# Designing a minibinder for an Xre family antitoxin

A tyrosine stands out on one helix of this binding site, offering both an aromatic ring to pack against and a hydroxyl to hydrogen-bond with. It belongs to our target, the Xre family antitoxin component of a toxin-antitoxin system from Bacteroidaceae.

Target sequence: MKTICATMDVMPTSVYRLESGTNNFNLKLLMNYLNAINARIVLSSANKSSVVFSDYEQFIDWLIQTRTQVSYTQRILAEKTGITHVTIANIESKKNVVTIDYFLKIIEVLNYELNIESI

Starting minibinder, 86 residues long: SRRFRRRVRRLAAIFRRHGPEDAAELLERIAEVIEAEAGASASEAKSHFAVIAELLLRRASDDPELKREVYEELEELYEEVEEEEQ

Predicted complex (target, then binder):
């Protein structure tokens, strides 16, 4: 931990860009890039089956189902992720496409890890 | 562009030396897709590539040499992006 703190003082700024997000890079576009090279997102968990998405709609369906199964309301998920409740609601209603930084926060709170696999 | 492709080759080489070999191949292939199909500015292509490189770094274990080398390359790439967006 101390080494990490000292490293952070000299680490490249790119370390923090995933957590700050980018305005124009979202999960749907990431899926399009991966599909073009026959790769896919796989979410893994210690206690649950891995999940693979064919398209962005399946991610949204998975999100609602998984959040509900652990008895999280949208407000509880918002609190745990640090994302506003309005933004969570807009993601689930498909008014907004989730950005990579928010996607990573959401899956972490739901106890999944991101993997990228070639098909 | 030549500069972008050179950056891609350097990052792929780092992953080949320290990380899983399939990560290097994925980086090379995804860079071609981004460059050919983005329709985006050169700076957007670099930014998208950098994010994906960080995602692939998550697949490498806690190898500090891999992390250091990747972050150094990404810092230079983001500096290019910031200069181009000014």
């Amino acid at each position: 931990m101390k080494t990490i703190c000292a490293t952070m003082d000299v680490m490249p700024t790119s370390v923090y860009r995933l957590e700050s997000g980018t305005n124009n890079f979202n999960l749907k576009l990431l899926m399009n890039y991966l599909n073009a090279i026959n790769a896919r997102i796989v979410l893994s968990s210690a206690n649950k089956s891995s999940v693979v998405f064919s398209d962005y709609e399946q991610f949204i369906d998975w999100l609602i189902q998984t959040r509900t199964q652990v008895s999280y309301t949208q407000r509880i998920l918002a609190e745990k992720t640090g994302i506003t409740h309005v933004t969570i609601a807009n993601i689930e209603s498909k008014k907004n496409v989730v950005t990579i930084d928010y996607f990573l926060k959401i899956i972490e709170v739901l106890n999944y890890e991101l993997n990228i696999e070639s098909i | 562009s030549r500069r972008f492709r050179r950056r891609v080759r350097r990052l792929a080489a780092i992953f080949r030396r320290h990380g899983p070999e399939d990560a290097a191949e994925l980086l090379e292939r995804i860079a071609e897709v981004i460059e050919a199909e983005a329709g985006a500015s050169a700076s957007e292509a670099k930014s998208h590539f950098a994010v994906i490189a960080e995602l692939l770094l998550r697949r490498a274990s806690d190898d500090p040499e891999l992390k250091r080398e990747v972050y150094e390359e990404l810092e230079e790439l983001y500096e290019e992006v910031e200069e181009e967006e000014q």

The binder's second helix lies against that tyrosine, the target's Tyr33. Its third helix covers hydrophobic target residues including Phe25 and Ile100, and its fourth runs along the target from Met11 to Arg17. All structures here, and all verdicts on whether a mutation helps, harms or leaves binding alone, are computed rather than measured.

## Design 1: Leu51 and Asp54

With leucine in place of Val51 and aspartate in place of Glu54, predicted binding is reduced relative to the start. On the binder's third helix, Leu51 keeps valine's contacts with the target's Leu18 and Phe25 but loses Ile100, while the shorter acid at 54 still meets Leu18. Leucine's shape may fit less well, though either mutation could be responsible. The starting sequence remains the current lead.

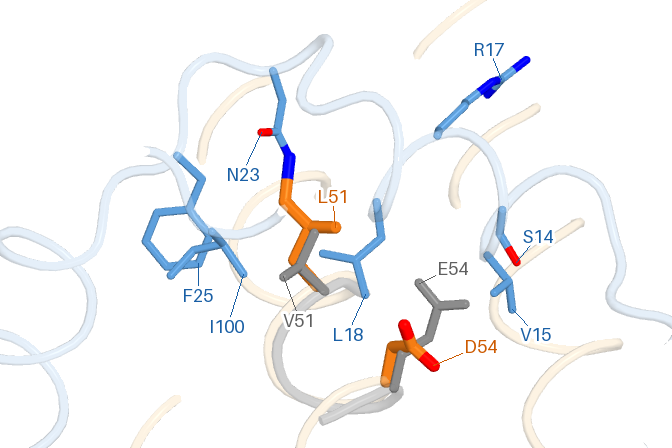
Leucine in place of Val51 and aspartate in place of Glu54, with old side chains gray, new ones orange, and target residues including Leu18, Phe25 and Ile100 blue. Here and below, any dashes link polar atoms that lie close in one sampled model; some don't hold up in repeat predictions, and the text doesn't count them.

## Design 2: Phe34 and Leu48

Phenylalanine goes in place of Ile34 and leucine in place of His48, and predicted binding is greatly reduced. Both original residues rest against the target's Tyr33, and the histidine also hydrogen-bonds to it and touches target Phe25. Leu48 meets the target's Leu30 and Tyr33 but cannot make that bond, and Phe34 finds no stable partner. The binder shifts, its Ile30 and Val33 leaving the tyrosine, which suggests that the fit around this ring matters. Neither mutation is kept.

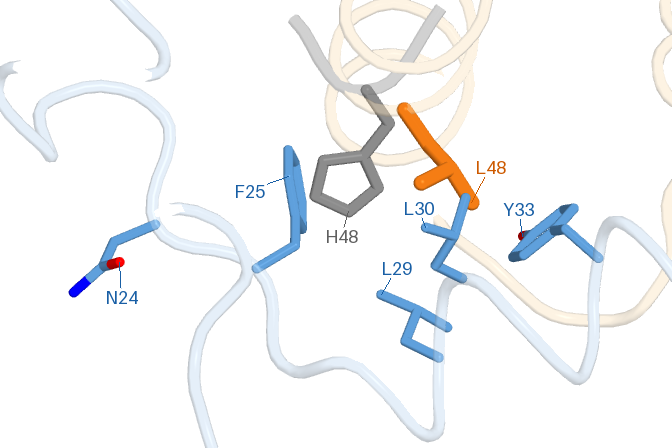
Leucine in place of His48, near the target's Phe25, Leu30 and Tyr33.

## Design 3: Leu44 and Leu78

Leucine in place of both Glu44 and Tyr78 leaves predicted binding essentially unchanged. Leu44, on the third helix, reaches the target's Asn23, where glutamate had no lasting contact. On the fourth, Leu78 retains the target's Ser14 but gives up Arg17. Gain and loss may cancel, and the current lead stands.

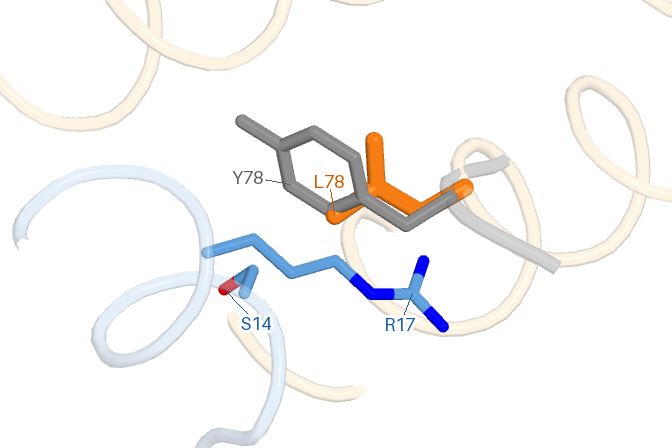
Leucine in place of Tyr78, beside the target's Ser14 and Arg17.

## Design 4: Phe71 and Trp78

Predicted binding is reduced by phenylalanine in place of Tyr71 together with tryptophan in place of Tyr78. Phe71 stays on the target's Met11 but trades Val15 for Ser14, while Trp78 loses Ser14 and holds only Arg17. Aromatic character alone is apparently not enough to preserve the fourth helix's fit, and the pair is dropped.

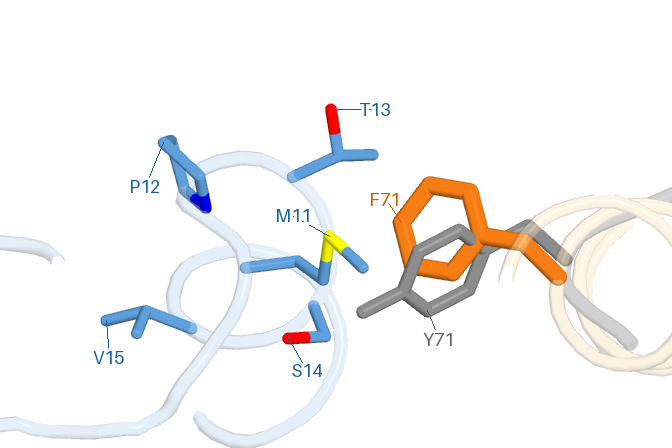
Phenylalanine in place of Tyr71, with the target's Met11, Ser14 and Val15.

## Design 5: Glu26 and Trp74

This design has glutamate in place of Leu26 and tryptophan in place of Leu74, and its predicted binding is sharply reduced. Both leucines only graze the target. Glu26 does likewise, Trp74 makes no consistent contact, and the binder's Tyr78 slips off target Ser14. Such small changes hardly explain the result; perhaps the leucines support the binder's own fold. Both stay.

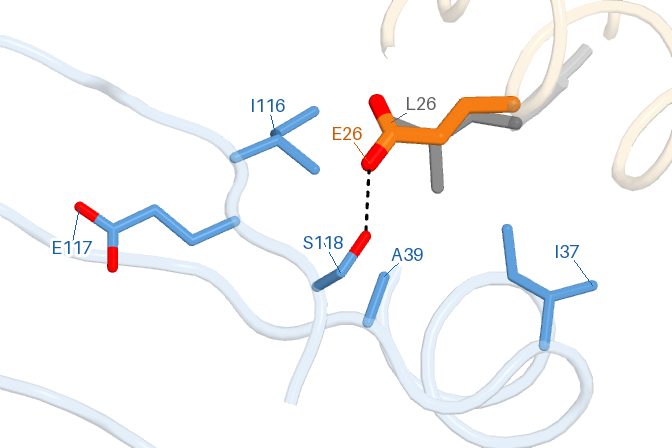
Glutamate in place of Leu26, near the target's Ile37, Glu117 and Ser118.

## Design 6: Trp29 and Glu78

With tryptophan in place of Arg29 and glutamate in place of Tyr78, predicted binding is reduced. On the second helix, Trp29 still leans on the target's Ile37 but lacks arginine's hydrogen bond to that residue's backbone. Glu78 loses the target's Ser14 and touches Arg17 without forming a salt bridge. Either loss could matter, and neither mutation carries forward.

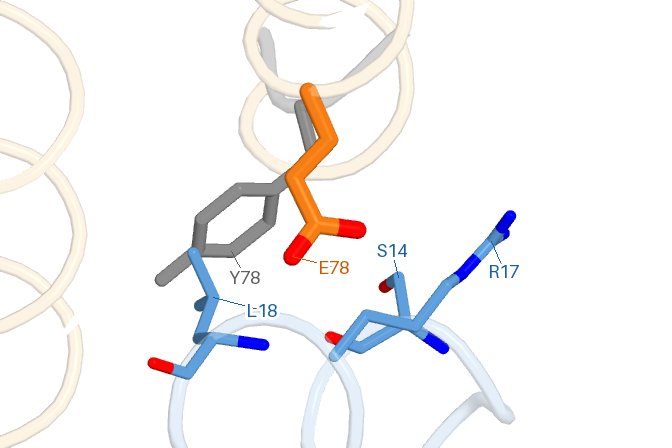
Glutamate in place of Tyr78, alongside the target's Ser14, Arg17 and Leu18.

## Design 7: Leu54 and Glu67

Leucine in place of Glu54 and glutamate in place of Lys67 leave predicted binding about the same. Leu54 sits against the target's Leu18, as glutamate did. Position 67, previously without a steady partner, now just brushes the target's Ile4 and Cys5. Little is added to the interface, and the start is still the current lead.

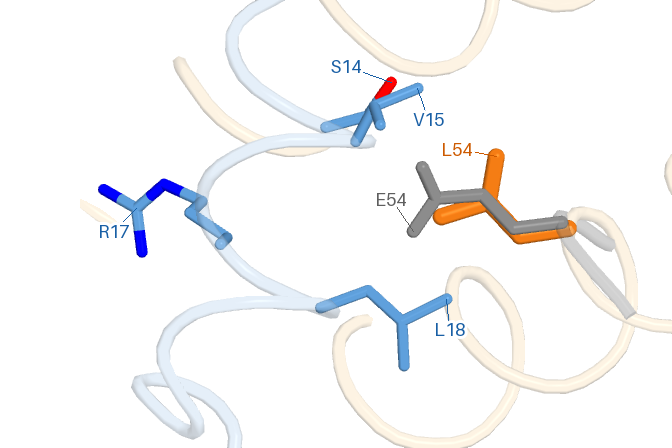
Leucine in place of Glu54, near the target's Val15 and Leu18.

## Design 8: Pro32 and Leu54

Proline in place of Glu32 joins leucine in place of Glu54, and predicted binding is improved. Neither residue at 32 engages the target, and position 54 still meets target Leu18. Elsewhere, the binder's Leu26 settles onto target Ile37 and its Arg29 gains a hydrogen bond to target Ser118, although some packing on the target's Leu34 and Ile116 is lost.

Proline tends to bend helices, so it may adjust how the second helix sits. That is an inference, since neither mutation is tested alone. Both enter the current lead.

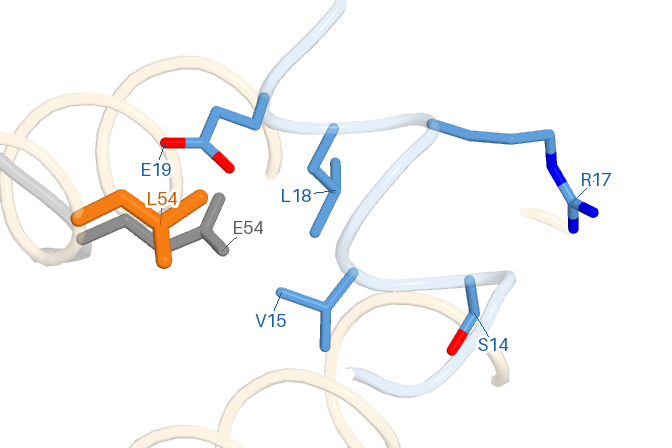
Leucine in place of Glu54, with the target's Val15, Leu18 and Glu19.

## Design 9: Gln59 and Val77

Predicted binding is improved with glutamine in place of Arg59 and valine in place of Leu77. On the third helix, glutamine does arginine's job without the charge, touching the target's Asn115 and hydrogen-bonding to the backbone of Ile116. Position 77 has no stable target contact before or after, yet the binder's Arg68 now reaches target Ala6, and its Leu74 target Val15. The fourth helix may be seated more closely. Both mutations are carried forward.

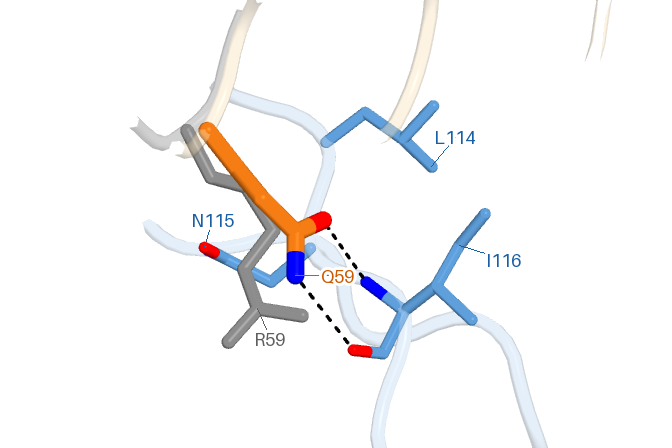
Glutamine in place of Arg59, beside the target's Leu114, Asn115 and Ile116.

## Design 10: Leu33 and Trp75

With leucine in place of Val33 and tryptophan in place of Glu75, predicted binding is reduced. The binder's Leu33 keeps target Ala36 but exchanges Tyr33 for Ile37, and the binder's His48 also stops packing against the tyrosine. Trp75 keeps target Pro12 and swaps Lys2 for Val15. Crowding near the tyrosine or removing an acid beside the lysine could account for this. The current lead holds.

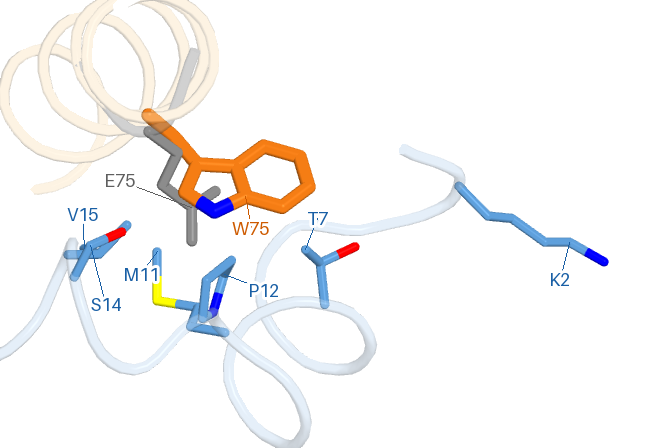
Tryptophan in place of Glu75, near the target's Lys2, Pro12 and Val15.

## Design 11: Arg37 and Ser72

Arginine in place of Glu37 and serine in place of Glu72 leave predicted binding effectively unchanged. The binder's Glu37 lies against target Tyr33, which arginine only skims. Ser72 gives up glutamate's faint contact with the target's Lys2 and Ala6. Neither acid seems essential, but the mutations are not adopted.

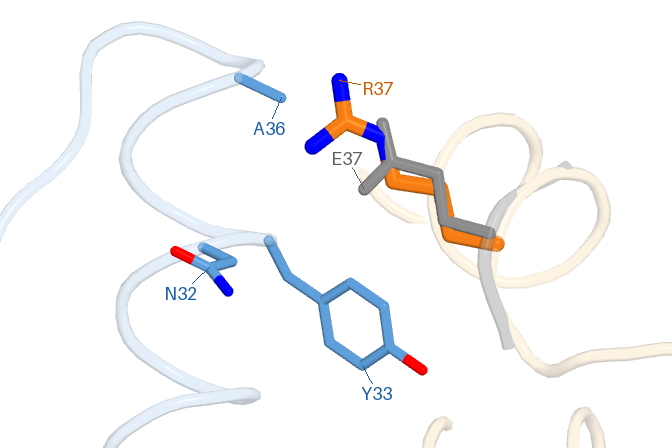
Arginine in place of Glu37, by the target's Asn32, Tyr33 and Ala36.

## Design 12: Leu37 and Lys72

Predicted binding is again about level with leucine in place of Glu37 and lysine in place of Glu72. Leucine preserves the packing against target Tyr33, while lysine loses glutamate's light touch on the target. Charge appears to matter little at these positions, and the current lead stays.

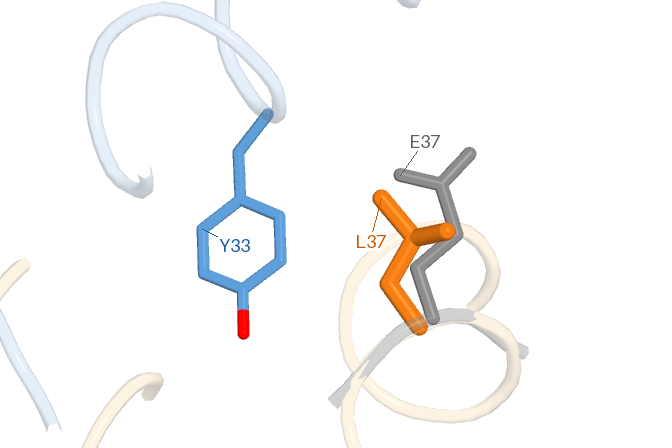
Leucine in place of Glu37, next to the target's Tyr33.

## Design 13: Val30 and Gln44

Valine in place of Ile30 and glutamine in place of Glu44 make no appreciable difference to predicted binding. Valine, smaller but similarly branched, covers the same target residues, Tyr33 and Ile37, and position 44 remains without a regular partner. These conservative mutations are set aside.

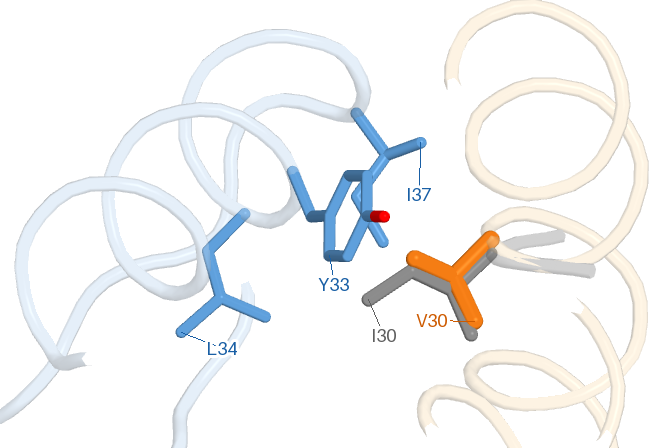
Valine in place of Ile30, facing the target's Tyr33, Leu34 and Ile37.

## Design 14: Ala33 and Ser78

With alanine in place of Val33 and serine in place of Tyr78, predicted binding is roughly unchanged. Alanine scarcely reaches the target's Tyr33 and Ala36, where valine nestles. Serine loses the packing against target Arg17 but keeps Ser14 and Leu18, adding a hydrogen bond to the Ser14 backbone. The binder's Glu82 also gains a salt bridge to that arginine. Polar gains may offset the lost packing, and the current lead is retained.

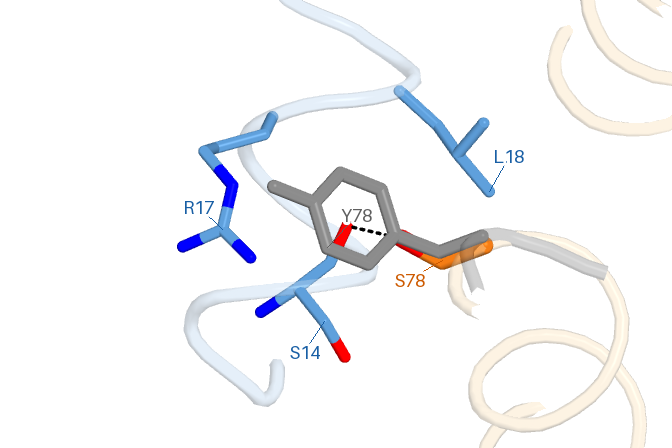
Serine in place of Tyr78, with the target's Ser14, Arg17 and Leu18.

## Design 15: Phe59 and Phe78

Phenylalanine in place of both Gln59 and Tyr78 gives reduced predicted binding. Phe59 touches the target's Leu114 and Asn115 but cannot supply glutamine's hydrogen bond to the Ile116 backbone. Phe78 loses target Leu18, and the binder's Arg58 loses its salt bridge to target Glu19. The missing polar links are a plausible cause, even though binder Glu82 gains a salt bridge to target Arg17. Both mutations are discarded.

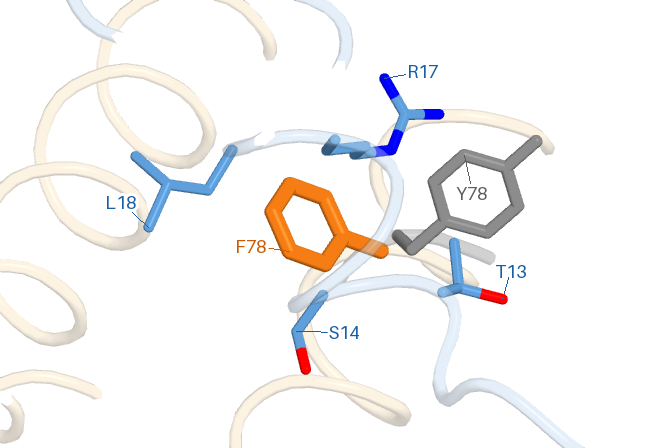
Phenylalanine in place of Tyr78, near the target's Ser14, Arg17 and Leu18.

## Design 16: Tyr34 and His64

With tyrosine in place of Ile34 and histidine in place of Pro64, predicted binding is greatly reduced. Where proline only grazes the target's Asp9, histidine rests on Met8. The binder's Tyr34, however, loses isoleucine's contact with target Tyr33 and finds no replacement. This echoes design 2 and suggests that a bulky ring fits poorly at 34, though neither design isolates that position. The pair is not kept.

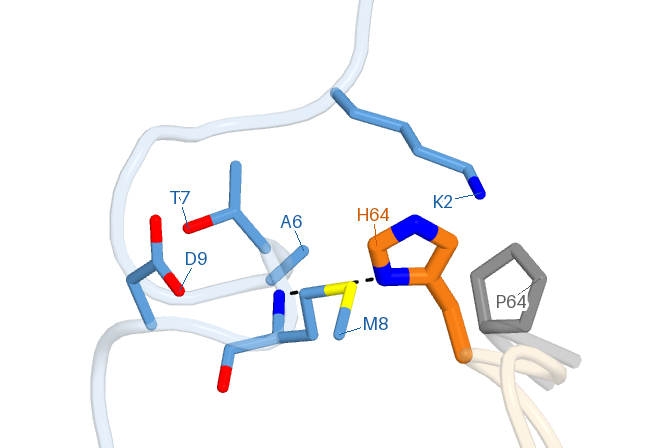
Histidine in place of Pro64, beside the target's Met8 and Asp9.

## What this target wants from a binder

Design 9 is the best overall, with predicted binding greatly improved over the start. It carries proline in place of Glu32, leucine in place of Glu54, glutamine in place of Arg59 and valine in place of Leu77.

Final sequence: SRRFRRRVRRLAAIFRRHGPEDAAELLERIAPVIEAEAGASASEAKSHFAVIALLLLRQASDDPELKREVYEELEEVYEEVEEEEQ

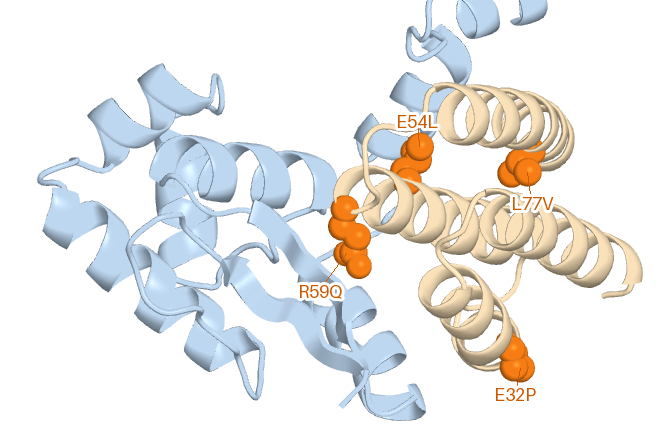
The final complex, with the target pale blue, the binder pale orange and side chains that differ from the start as orange spheres.

The predictions favor surrounding the target's Tyr33 with compact aliphatic side chains at binder positions 30, 33 and 34, plus a hydrogen-bonding histidine at 48. The binder's Val51, Ile52, Leu55 and Leu56 cover the neighboring hydrophobic surface. Hydrogen-bond donors at 29 and 59, here arginine and glutamine, hold the target's backbone at Ile37 and Ile116.

On the fourth helix, the favored design keeps tyrosines at 71 and 78, though leucine and serine at 78 are tolerated in the pairs tried. Modelled salt bridges join the binder's Arg58, Lys67 and Glu76 to the target's Glu19, Asp9 and Lys2, respectively. Binder positions 37, 44 and 72 accept varied chemistry.

Because every mutation comes paired with another, the warnings are tentative. The predictions favor avoiding aromatic rings at 34, side chains that give up the hydrogen bonds at 29, 48 or 59, and the combination of an acid at 26 with a bulky ring at 74.